# Nanobody substitutions against ribosome-binding factor A

The binder covers a mostly helical surface of ribosome-binding factor A from Thermotogae. Hydrophobic side chains lie there beside charged ones, with flexible-looking loops along one edge. Nothing here is measured in a lab: the structures and the outcomes are all computed predictions.

Target sequence: MASSYRKEMLESEIKKVLTVTLSSYTSYNDSLGMVSIVRVELTKDKRFATVFVSLMGPDESKKKLVKRLNEDKGIFRTAIAKNIRLFKAPEIRFKEDIGIEASLRVAQLLEKIERERTNTKDE

Starting nanobody, numbered sequentially along the chain: EVQLVESGGGLVQAGGSLRLSCAASGFTVSSYNTYWYRQAPGKEREWVAAIIGRDSLFYADSVKGRFTISRDNSKNTVYLQMNSLKPEDTAVYYCNVFRIPSIAVIYEYWGQGTQVTVSS

Co-folded model of the target and the binder:
């Protein structure tokens, strides 16, 4: 059995759990679809998960929301632990998925993704 | 005039109990995600418990089974019942609410904090 197959299944299960949790997290807002999970990327060792969210709104509000989601990451990690059988739930980090802009930046960012691993993670 | 006012902190022996209250005014607390955070001297503020959405309850591992968050909507008040207290629970405890009513609007309010000191 292939390790990438199990990783993709786990990413899908994590996305389902976090989507439900995010729905409850935003249930008091009047703007449906303001925040949604696009994908989850696990590291090969499954110890870290990056959760890409689609955000709608002014840039300042989007920054505040990503910051708040990361402050509340313990809630989302707890939701994973409650609903998926794992030895240890992964550490969570939320990042904005910038959609089509991300696609256009792929040529620009092929090398710069490694920079994020080595020197910056703020905000 | 929006306010969150924490009360119920104090000095207590290890193994003891305290109940913290967070009284809200100027808004309806049941329309918000509600949280307790704490901060010990020299440490980063850490999440303790939350009510998310209508009635989903979450607890940090360090307090699970010992602390209970609740809300009394008729009193517009959030509570944290703290049992089996340990010296490691010593911190300033903060009440926090958070809501995203629209694309451009994020409401976040913090209380002033209440000191909890657990002596060995």
């Amino acid at each position: 059995m292939a390790s990438s197959y199990r990783k993709e299944m786990l990413e899908s299960e994590i996305k389902k759990v976090l989507t439900v949790t995010l729905s409850s997290y935003t249930s008091y807002n009047d703007s449906l679809g303001m925040v949604s999970i696009v994908r989850v990327e696990l590291t090969k060792d499954k110890r870290f998960a990056t959760v890409f969210v689609s955000l709608m709104g002014p840039d300042e509000s989007k920054k505040k929301l990503v910051k708040r989601l990361n402050e509340d990451k313990g809630i989302f990690r707890t939701a994973i632990a409650k609903n998926i059988r794992l030895f240890k739930a992964p550490e969570i980090r939320f990042k904005e998925d910038i959609g089509i802009e991300a696609s256009l930046r792929v040529a620009q960012l092929l090398e710069k993704i490694e920079r994020e691993r080595t020197n910056t993670k703020d905000e | 005039e929006v306010q969150l006012v924490e009360s119920g902190g104090g000095l207590v022996q290890a193994g003891g109990s305290l109940r913290l209250s967070c009284a809200a005014s100027g808004f309806t607390v049941s329309s918000y995600n509600t949280y307790w955070y704490r901060q010990a001297p020299g440490k980063e503020r850490e999440w303790v418990a939350a009510i998310i959405g209508r009635d989903s309850l979450f607890y940090a591992d360090s307090v699970k089974g010992r602390f209970t968050i609740s809300r009394d909507n008729s009193k517009n008040t959030v509570y944290l019942q703290m049992n089996s207290l340990k010296p490691e629970d010593t911190a300033v405890y903060y009440c926090n609410v958070f809501r995203i009513p629209s694309i451009a609007v994020i409401y976040e309010y913090w209380g002033q904090g209440t000191q909890v000191t657990v002596s060995s």

The target's helices present Tyr25, Leu65 and Ile75 alongside Arg68, Glu71 and Asp72, while its loops contribute Tyr28, Met34 and Met56. Each round is built on, and compared with, the best design so far, called the reference.

## Round 1

With F98E/P101K/I103L, predicted binding weakens sharply. In the reference's CDR3, Phe98 rests against target Tyr25, Leu65 and Arg68, Pro101 makes a backbone hydrogen bond with target Asp30, and Ile103 lies on target Gly57. The variant has no reliable pose. A carboxylate in the partly hydrophobic site of Phe98 is a plausible cause, though not an isolated one.

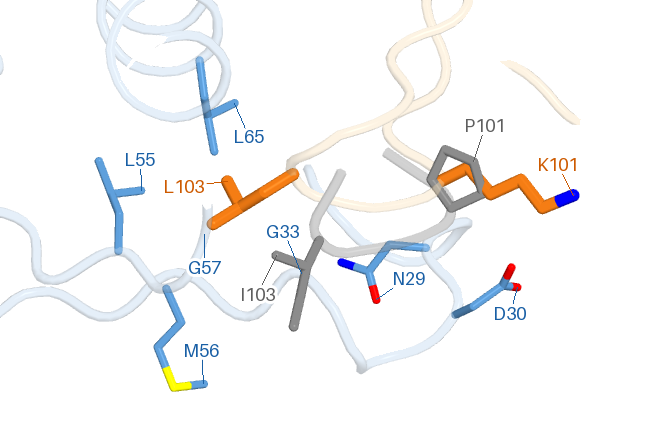
Close-up of I103L and P101K near target Asp30, Met56 and Gly57, with old side chains gray, new ones orange and target residues blue. Dashes in these pictures mark polar contacts in a single prediction; a bond that most other predictions lack is treated as absent in the text.

## Round 2

The S30G/N33Y/P101F variant is predicted to be a far worse binder than the reference. In CDR1, the Ser30 backbone originally hydrogen-bonds to target Tyr28, and Asn33 to the backbone of target Tyr25. Tyrosine may be too bulky to replace that short polar link, but the variant's placement is too uncertain to tell.

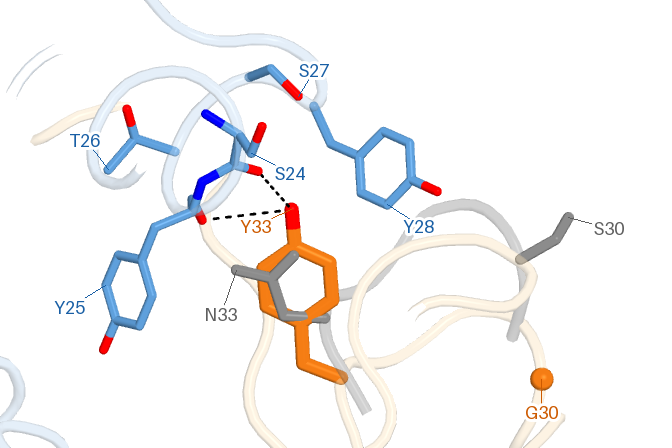
N33Y and S30G beside target Ser24, Tyr25 and Tyr28.

## Round 3

If Y32L/G53A/F98H is applied, binding is expected to drop steeply. Binder Tyr32 only grazes target Tyr28, to which the backbone of CDR2 Gly53 hydrogen-bonds. No dependable complex emerges. Alanine may constrain the loop, or histidine may be too polar for the site Phe98 fills.

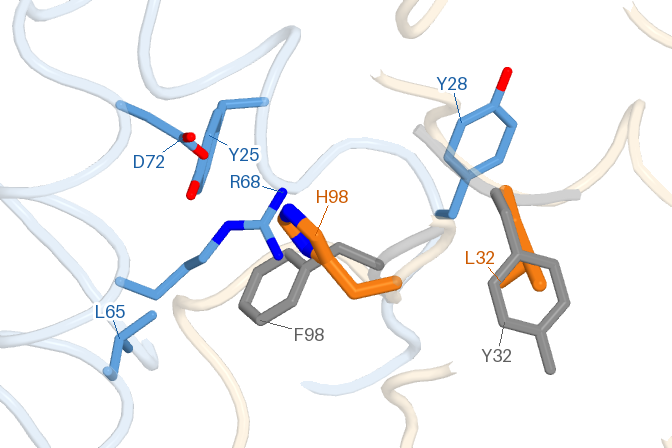
F98H and Y32L laid onto the reference pose, with target Tyr25, Tyr28, Leu65 and Arg68.

## Round 4

The S30D/S31M/S56K variant is predicted to associate with the target about as readily as the reference. Binder Asp30 keeps the backbone bond to target Tyr28, which Met31, like the serine before it, just brushes. The longer Lys56 turns a glancing contact with target Ser24 into packing and a hydrogen bond. These additions bring no clear benefit, and the starting design remains the reference.

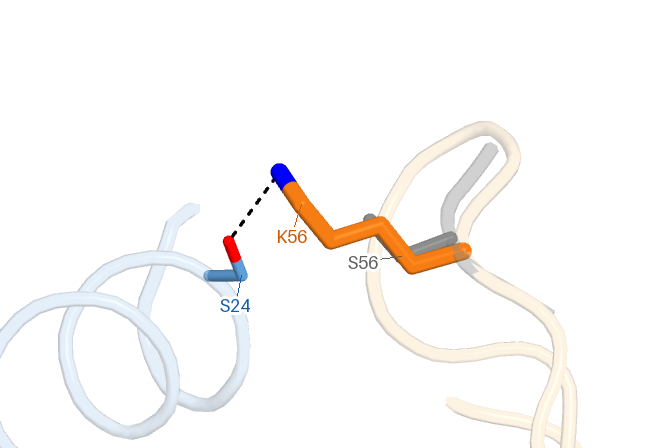
S56K beside target Ser24.

## Round 5

Following S30T/A50V/R54N, the binder is expected to hold the target less tightly. Binder Thr30 and Asn54 lack their predecessors' backbone bonds to target Tyr28. Val50 packs on target Ile75 as alanine does, but binder Phe98 loses target Leu65. The branched valine might shift the binder slightly, although no substitution can be singled out.

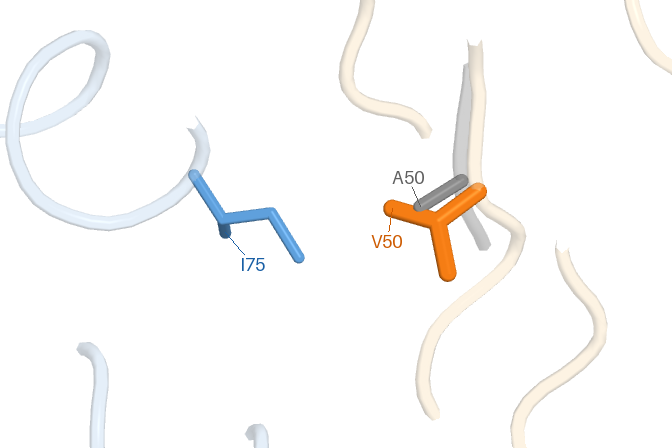
A50V against target Ile75.

## Round 6

If F98L/R99N/E108D is made, predicted binding is better. In CDR3, Leu98 keeps target Tyr25 and Arg68 but gives up Leu65. Asn99 hydrogen-bonds to target Asn29, where arginine only skims Tyr28. Asp108 preserves the salt bridge to target Arg68 without sitting close to target Glu71, as the longer glutamate does. Relief of that repulsion may contribute. All three substitutions enter the new reference.

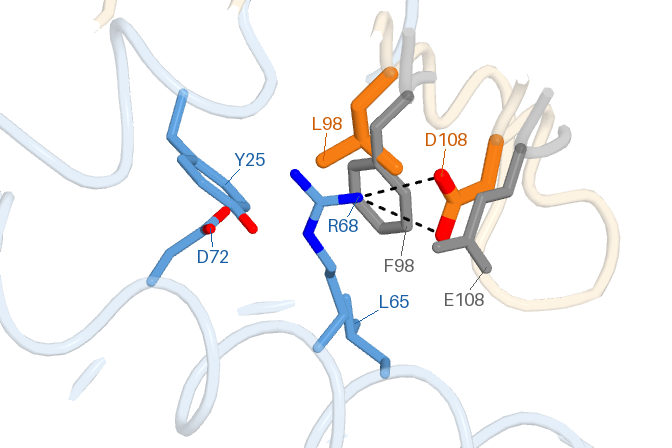
F98L and E108D with target Tyr25, Leu65, Arg68 and Asp72.

## Round 7

With Y35W/L98F/S102L, predicted binding holds steady. In CDR1, Trp35 retains tyrosine's packing on target Arg68, Asp72 and Ile75 and its hydrogen bond to Asp72, while the larger ring also reaches Tyr25. Binder Phe98 trades target Tyr25 for Leu65, and position 102 stays clear of the target. Framework Tyr37 gains a bond to target Arg68, but binder Ala50 leaves target Ile75. Gains and losses may cancel, and the reference stands.

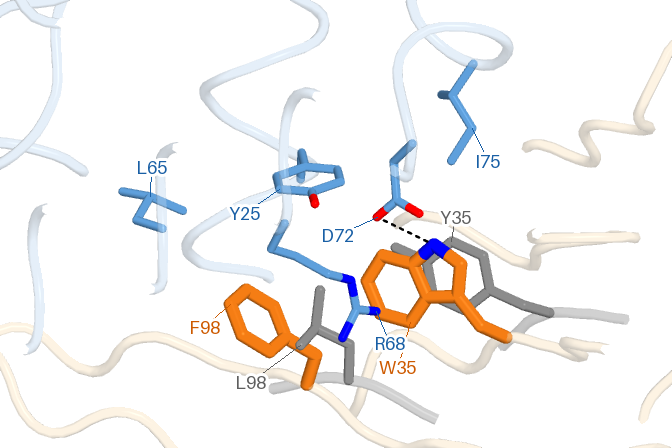
Y35W and L98F among target Tyr25, Leu65, Arg68, Asp72 and Ile75.

## Round 8

The L98F/S102L/V105R variant is modelled as a much poorer binder than the reference. Binder Phe98 adds target Leu65, Leu102 grazes target Met34, and position 105 has no stable contact before or after. CDR2 loses its holds on target Ala79 and Lys82. Compared with round 7, Arg105 is present and Trp35 absent, so either could matter. The contacts do not explain so large a drop.

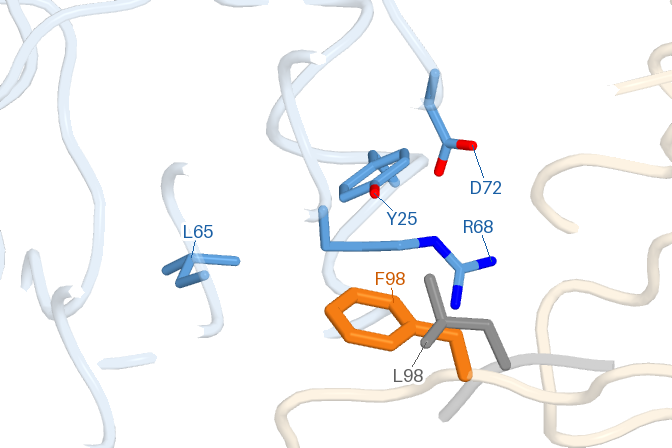
L98F with target Tyr25, Leu65, Arg68 and Asp72.

## Round 9

If R54S/N99R/Y107E is applied, binding is expected to stay flat. Binder Arg99 forfeits the hydrogen bond to target Asn29, and neither Ser54 nor Glu107 settles on the target. The backbone bonds from binder Ser30 and Gly53 to target Tyr28 also vanish, while binder Ile100 gains target Thr26. These loop hydrogen bonds appear dispensable, and the reference is kept.

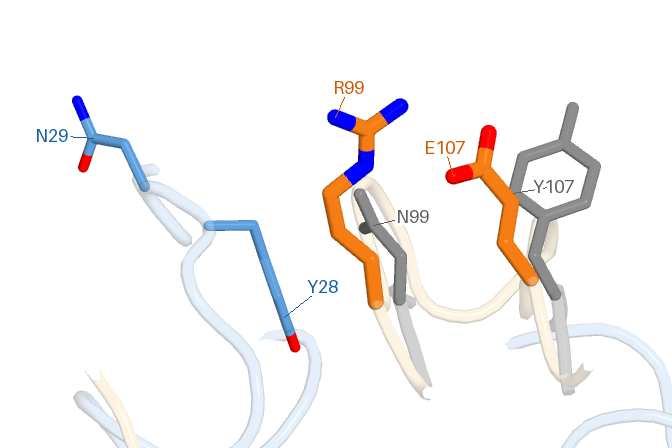
N99R and Y107E, shown with target Tyr28 and Asn29.

## Round 10

The R54A/P101L/I103P variant is predicted to associate about as readily as the reference. Binder Ala54 drops a faint contact with target Tyr28, and Leu101, like proline, only skims that loop. Pro103 keeps target Met34 and Met56, exchanging Leu55, Ser61 and Lys62 for Val35 and Leu65. This patch seems to accept different nonpolar shapes. Nothing is carried forward.

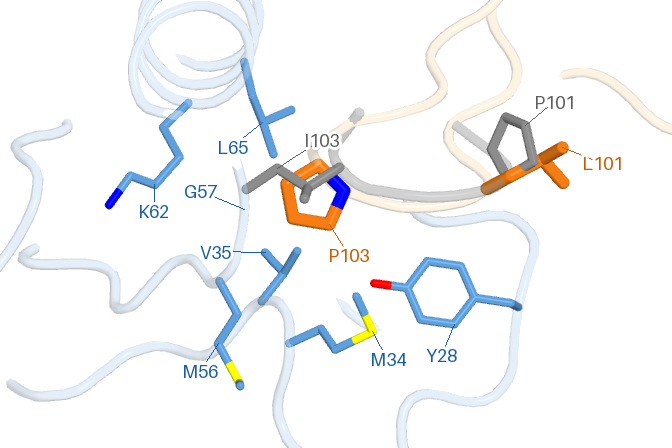
I103P and P101L near target Tyr28, Met34, Val35, Met56 and Leu65.

## Round 11

Following S31A/Y35I/G53R, predicted binding is far weaker, and the variant cannot be placed with confidence. Binder Ser31 has little contact to lose. Isoleucine, however, lacks both the broad ring of Tyr35 and a donor for target Asp72, and arginine adds considerable bulk at Gly53, beside target Tyr28. Either change could be responsible.

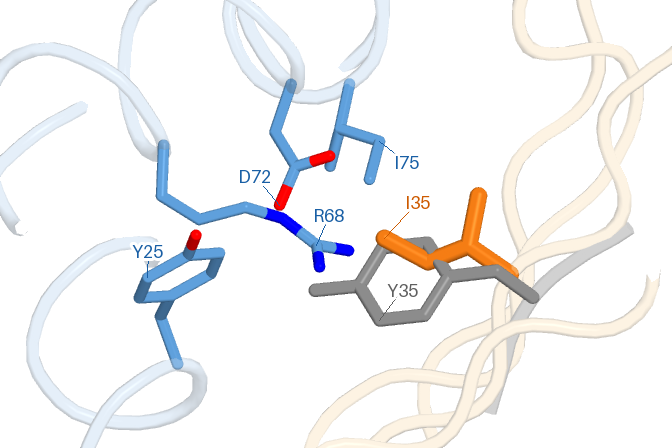
Y35I laid onto the reference pose, with target Tyr25, Arg68, Asp72 and Ile75.

## Round 12

If S31L/G53P/I106T is made, binding is likely to be much poorer. No trustworthy pose is available. Proline restricts the CDR2 backbone where Gly53 bonds to target Tyr28, and threonine offers less nonpolar surface than Ile106 lays against target Lys64 and Leu65. Both are plausible costs, while Leu31 replaces only a marginal contact.

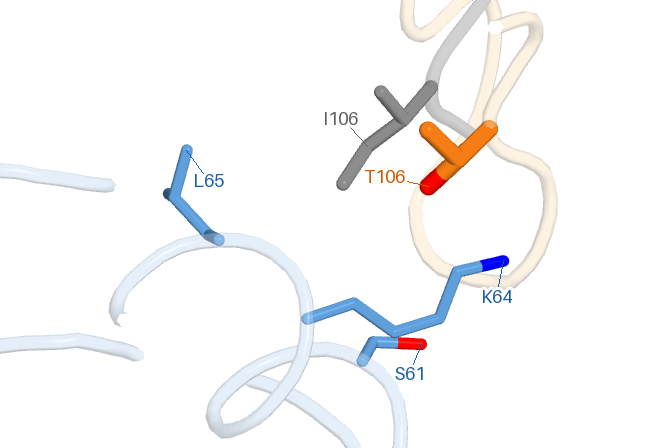
I106T laid onto the reference pose, beside target Ser61, Lys64 and Leu65.

## Round 13

With F58Y/L98F/N99R, predicted binding is essentially unchanged. In CDR2, Tyr58 covers target Ile75, Thr78 and Ala79 just as phenylalanine does, so the hydroxyl seems tolerated. Binder Phe98 regains target Leu65, and Arg99 exchanges the bond to target Asn29 for packing on Tyr28. The round 6 design remains the reference.

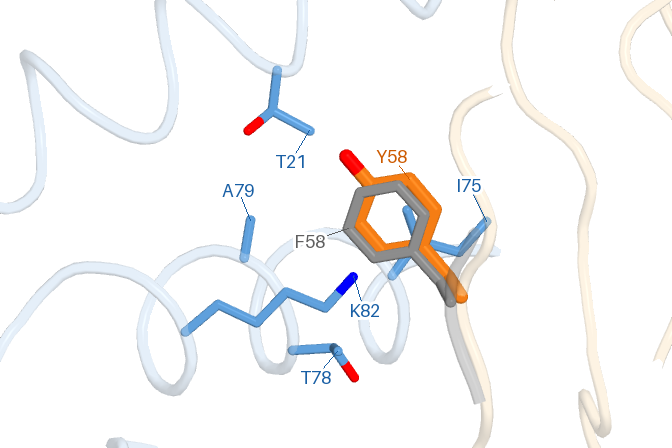
F58Y with target Ile75, Thr78, Ala79 and Lys82.

## Round 14

The S31N/F58G/D108W variant is predicted to be a far worse binder than the reference, with no well-defined pose. Beyond the peripheral change at binder position 31, Gly58 removes the ring covering target Ile75, Thr78 and Ala79, and Trp108 cannot form a salt bridge with target Arg68. Their separate costs are unknown.

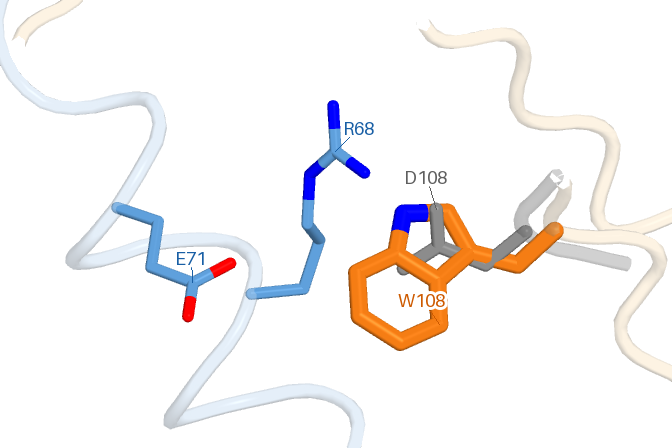
D108W laid onto the reference pose, near target Arg68 and Glu71.

## Round 15

If T34M/Y35W/L98F is applied, binding is expected to go up. Binder Trp35 adds target Tyr25 to tyrosine's contacts and keeps the bond to Asp72, while Phe98 spans target Tyr25, Leu65 and Arg68. Elsewhere, binder Asn33 bonds to the target Ser24 backbone and Tyr37 engages target Arg68, although Ala50 again leaves target Ile75.

The same aromatic pair gives no predicted gain in round 7, where S102L accompanies it instead of T34M. Binder Met34 makes no steady target contact, so any help is probably indirect, perhaps through support of the neighboring loops. This variant becomes the reference.

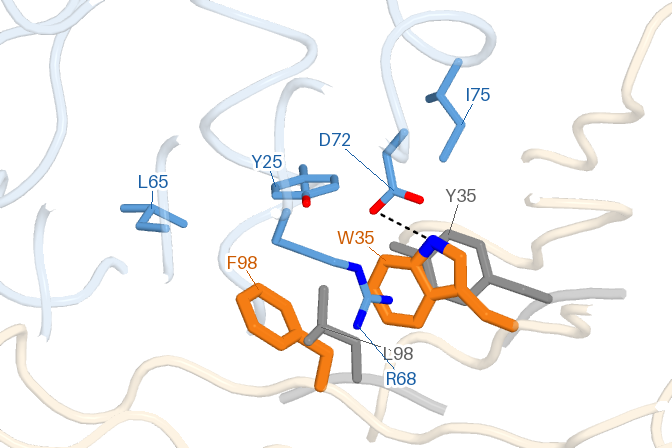
Y35W and L98F against target Tyr25, Leu65, Arg68, Asp72 and Ile75.

## Round 16

The G53K/N96Y/I106M variant is predicted to associate far less readily than the reference. Binder Gly53 now only brushes target Ser24, Asn96 hydrogen-bonds to target Arg68, and Ile106 rests on target Ser61. The variant's pose is unresolved. Tyr96 may crowd the groups around Arg68, or Lys53 may disturb a loop that favors glycine.

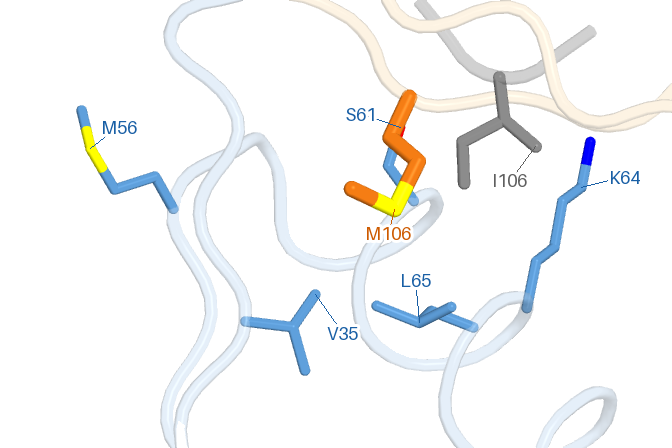
I106M with target Val35, Met56, Ser61, Lys64 and Leu65.

## Round 17

Following L57Y/N99F/I100T, the binder is expected to grip the target less tightly. Binder Tyr57 gains a backbone bond to target Lys82, but Phe99 loses the bond asparagine now makes to target Ser27. The smaller, polar Thr100 only grazes target Thr26 and Leu65, where isoleucine packs, and binder Phe98 slips off target Tyr25. Looser CDR3 packing is a reasonable explanation.

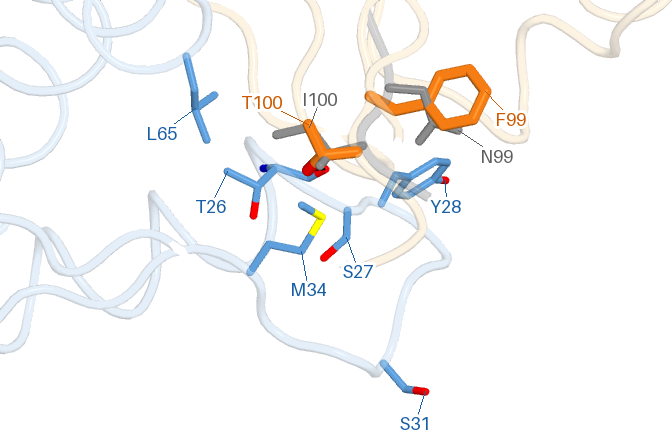
I100T and N99F near target Thr26, Ser27, Tyr28 and Leu65.

## Round 18

If F58Y/N99R/D108N is made, predicted binding is much poorer, and no credible pose results. In the reference, Phe58 covers target Ile75 and Thr78, Asn99 bonds to target Ser27, and Asp108 pairs with target Arg68. The first two substitutions are tolerated in round 13, albeit on an earlier reference. Suspicion therefore falls on Asn108, which keeps aspartate's size but loses its charge.

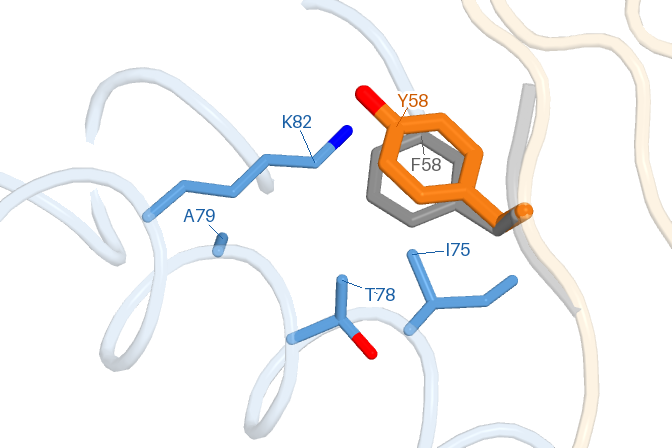
F58Y laid onto the reference pose, with target Ile75, Thr78, Ala79 and Lys82.

## The final design and what the target wants

The best design overall comes from round 15, with a confidently modelled interface and far better predicted binding than the start. It carries T34M/Y35W/R99N/E108D, with position 98 back at phenylalanine.

Final sequence: EVQLVESGGGLVQAGGSLRLSCAASGFTVSSYNMWWYRQAPGKEREWVAAIIGRDSLFYADSVKGRFTISRDNSKNTVYLQMNSLKPEDTAVYYCNVFNIPSIAVIYDYWGQGTQVTVSS

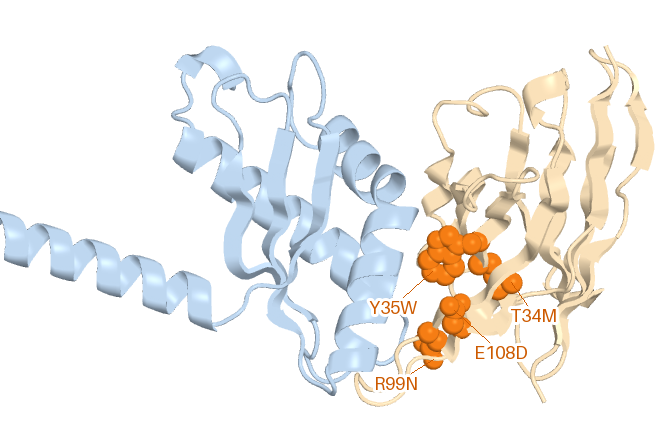
The whole final complex, with the target pale blue, the binder pale orange and side chains that differ from the start as orange spheres.

The predictions favor a hydrophobic core over target Tyr25, Leu65 and Ile75. Binder position 35 suits an aromatic that also donates a hydrogen bond to target Asp72, with tryptophan doing best alongside Met34. Position 98 accepts phenylalanine or leucine, and position 58 phenylalanine or, in one background, tyrosine. Binder Trp47 and Ile52 complete the cover of target Ile75, and nonpolar residues at 100 and 103 extend it along CDR3.

Target Arg68 is the polar focus. The favored arrangement surrounds it with hydrogen bonds from binder Tyr37 and Asn96 and a negative charge at 108, where the short aspartate stays clear of target Glu71. Binder positions 30, 31, 54, 56 and 99 allow more variation, and extra contacts at the rim do not reliably help.

Since substitutions always come in groups, the cautions are inferences. The predictions argue against replacing binder Gly53, removing the rings at 35 or 58, placing polar side chains at 98 or 100, adding bulk at 33 or 96, and giving up the negative charge at 108.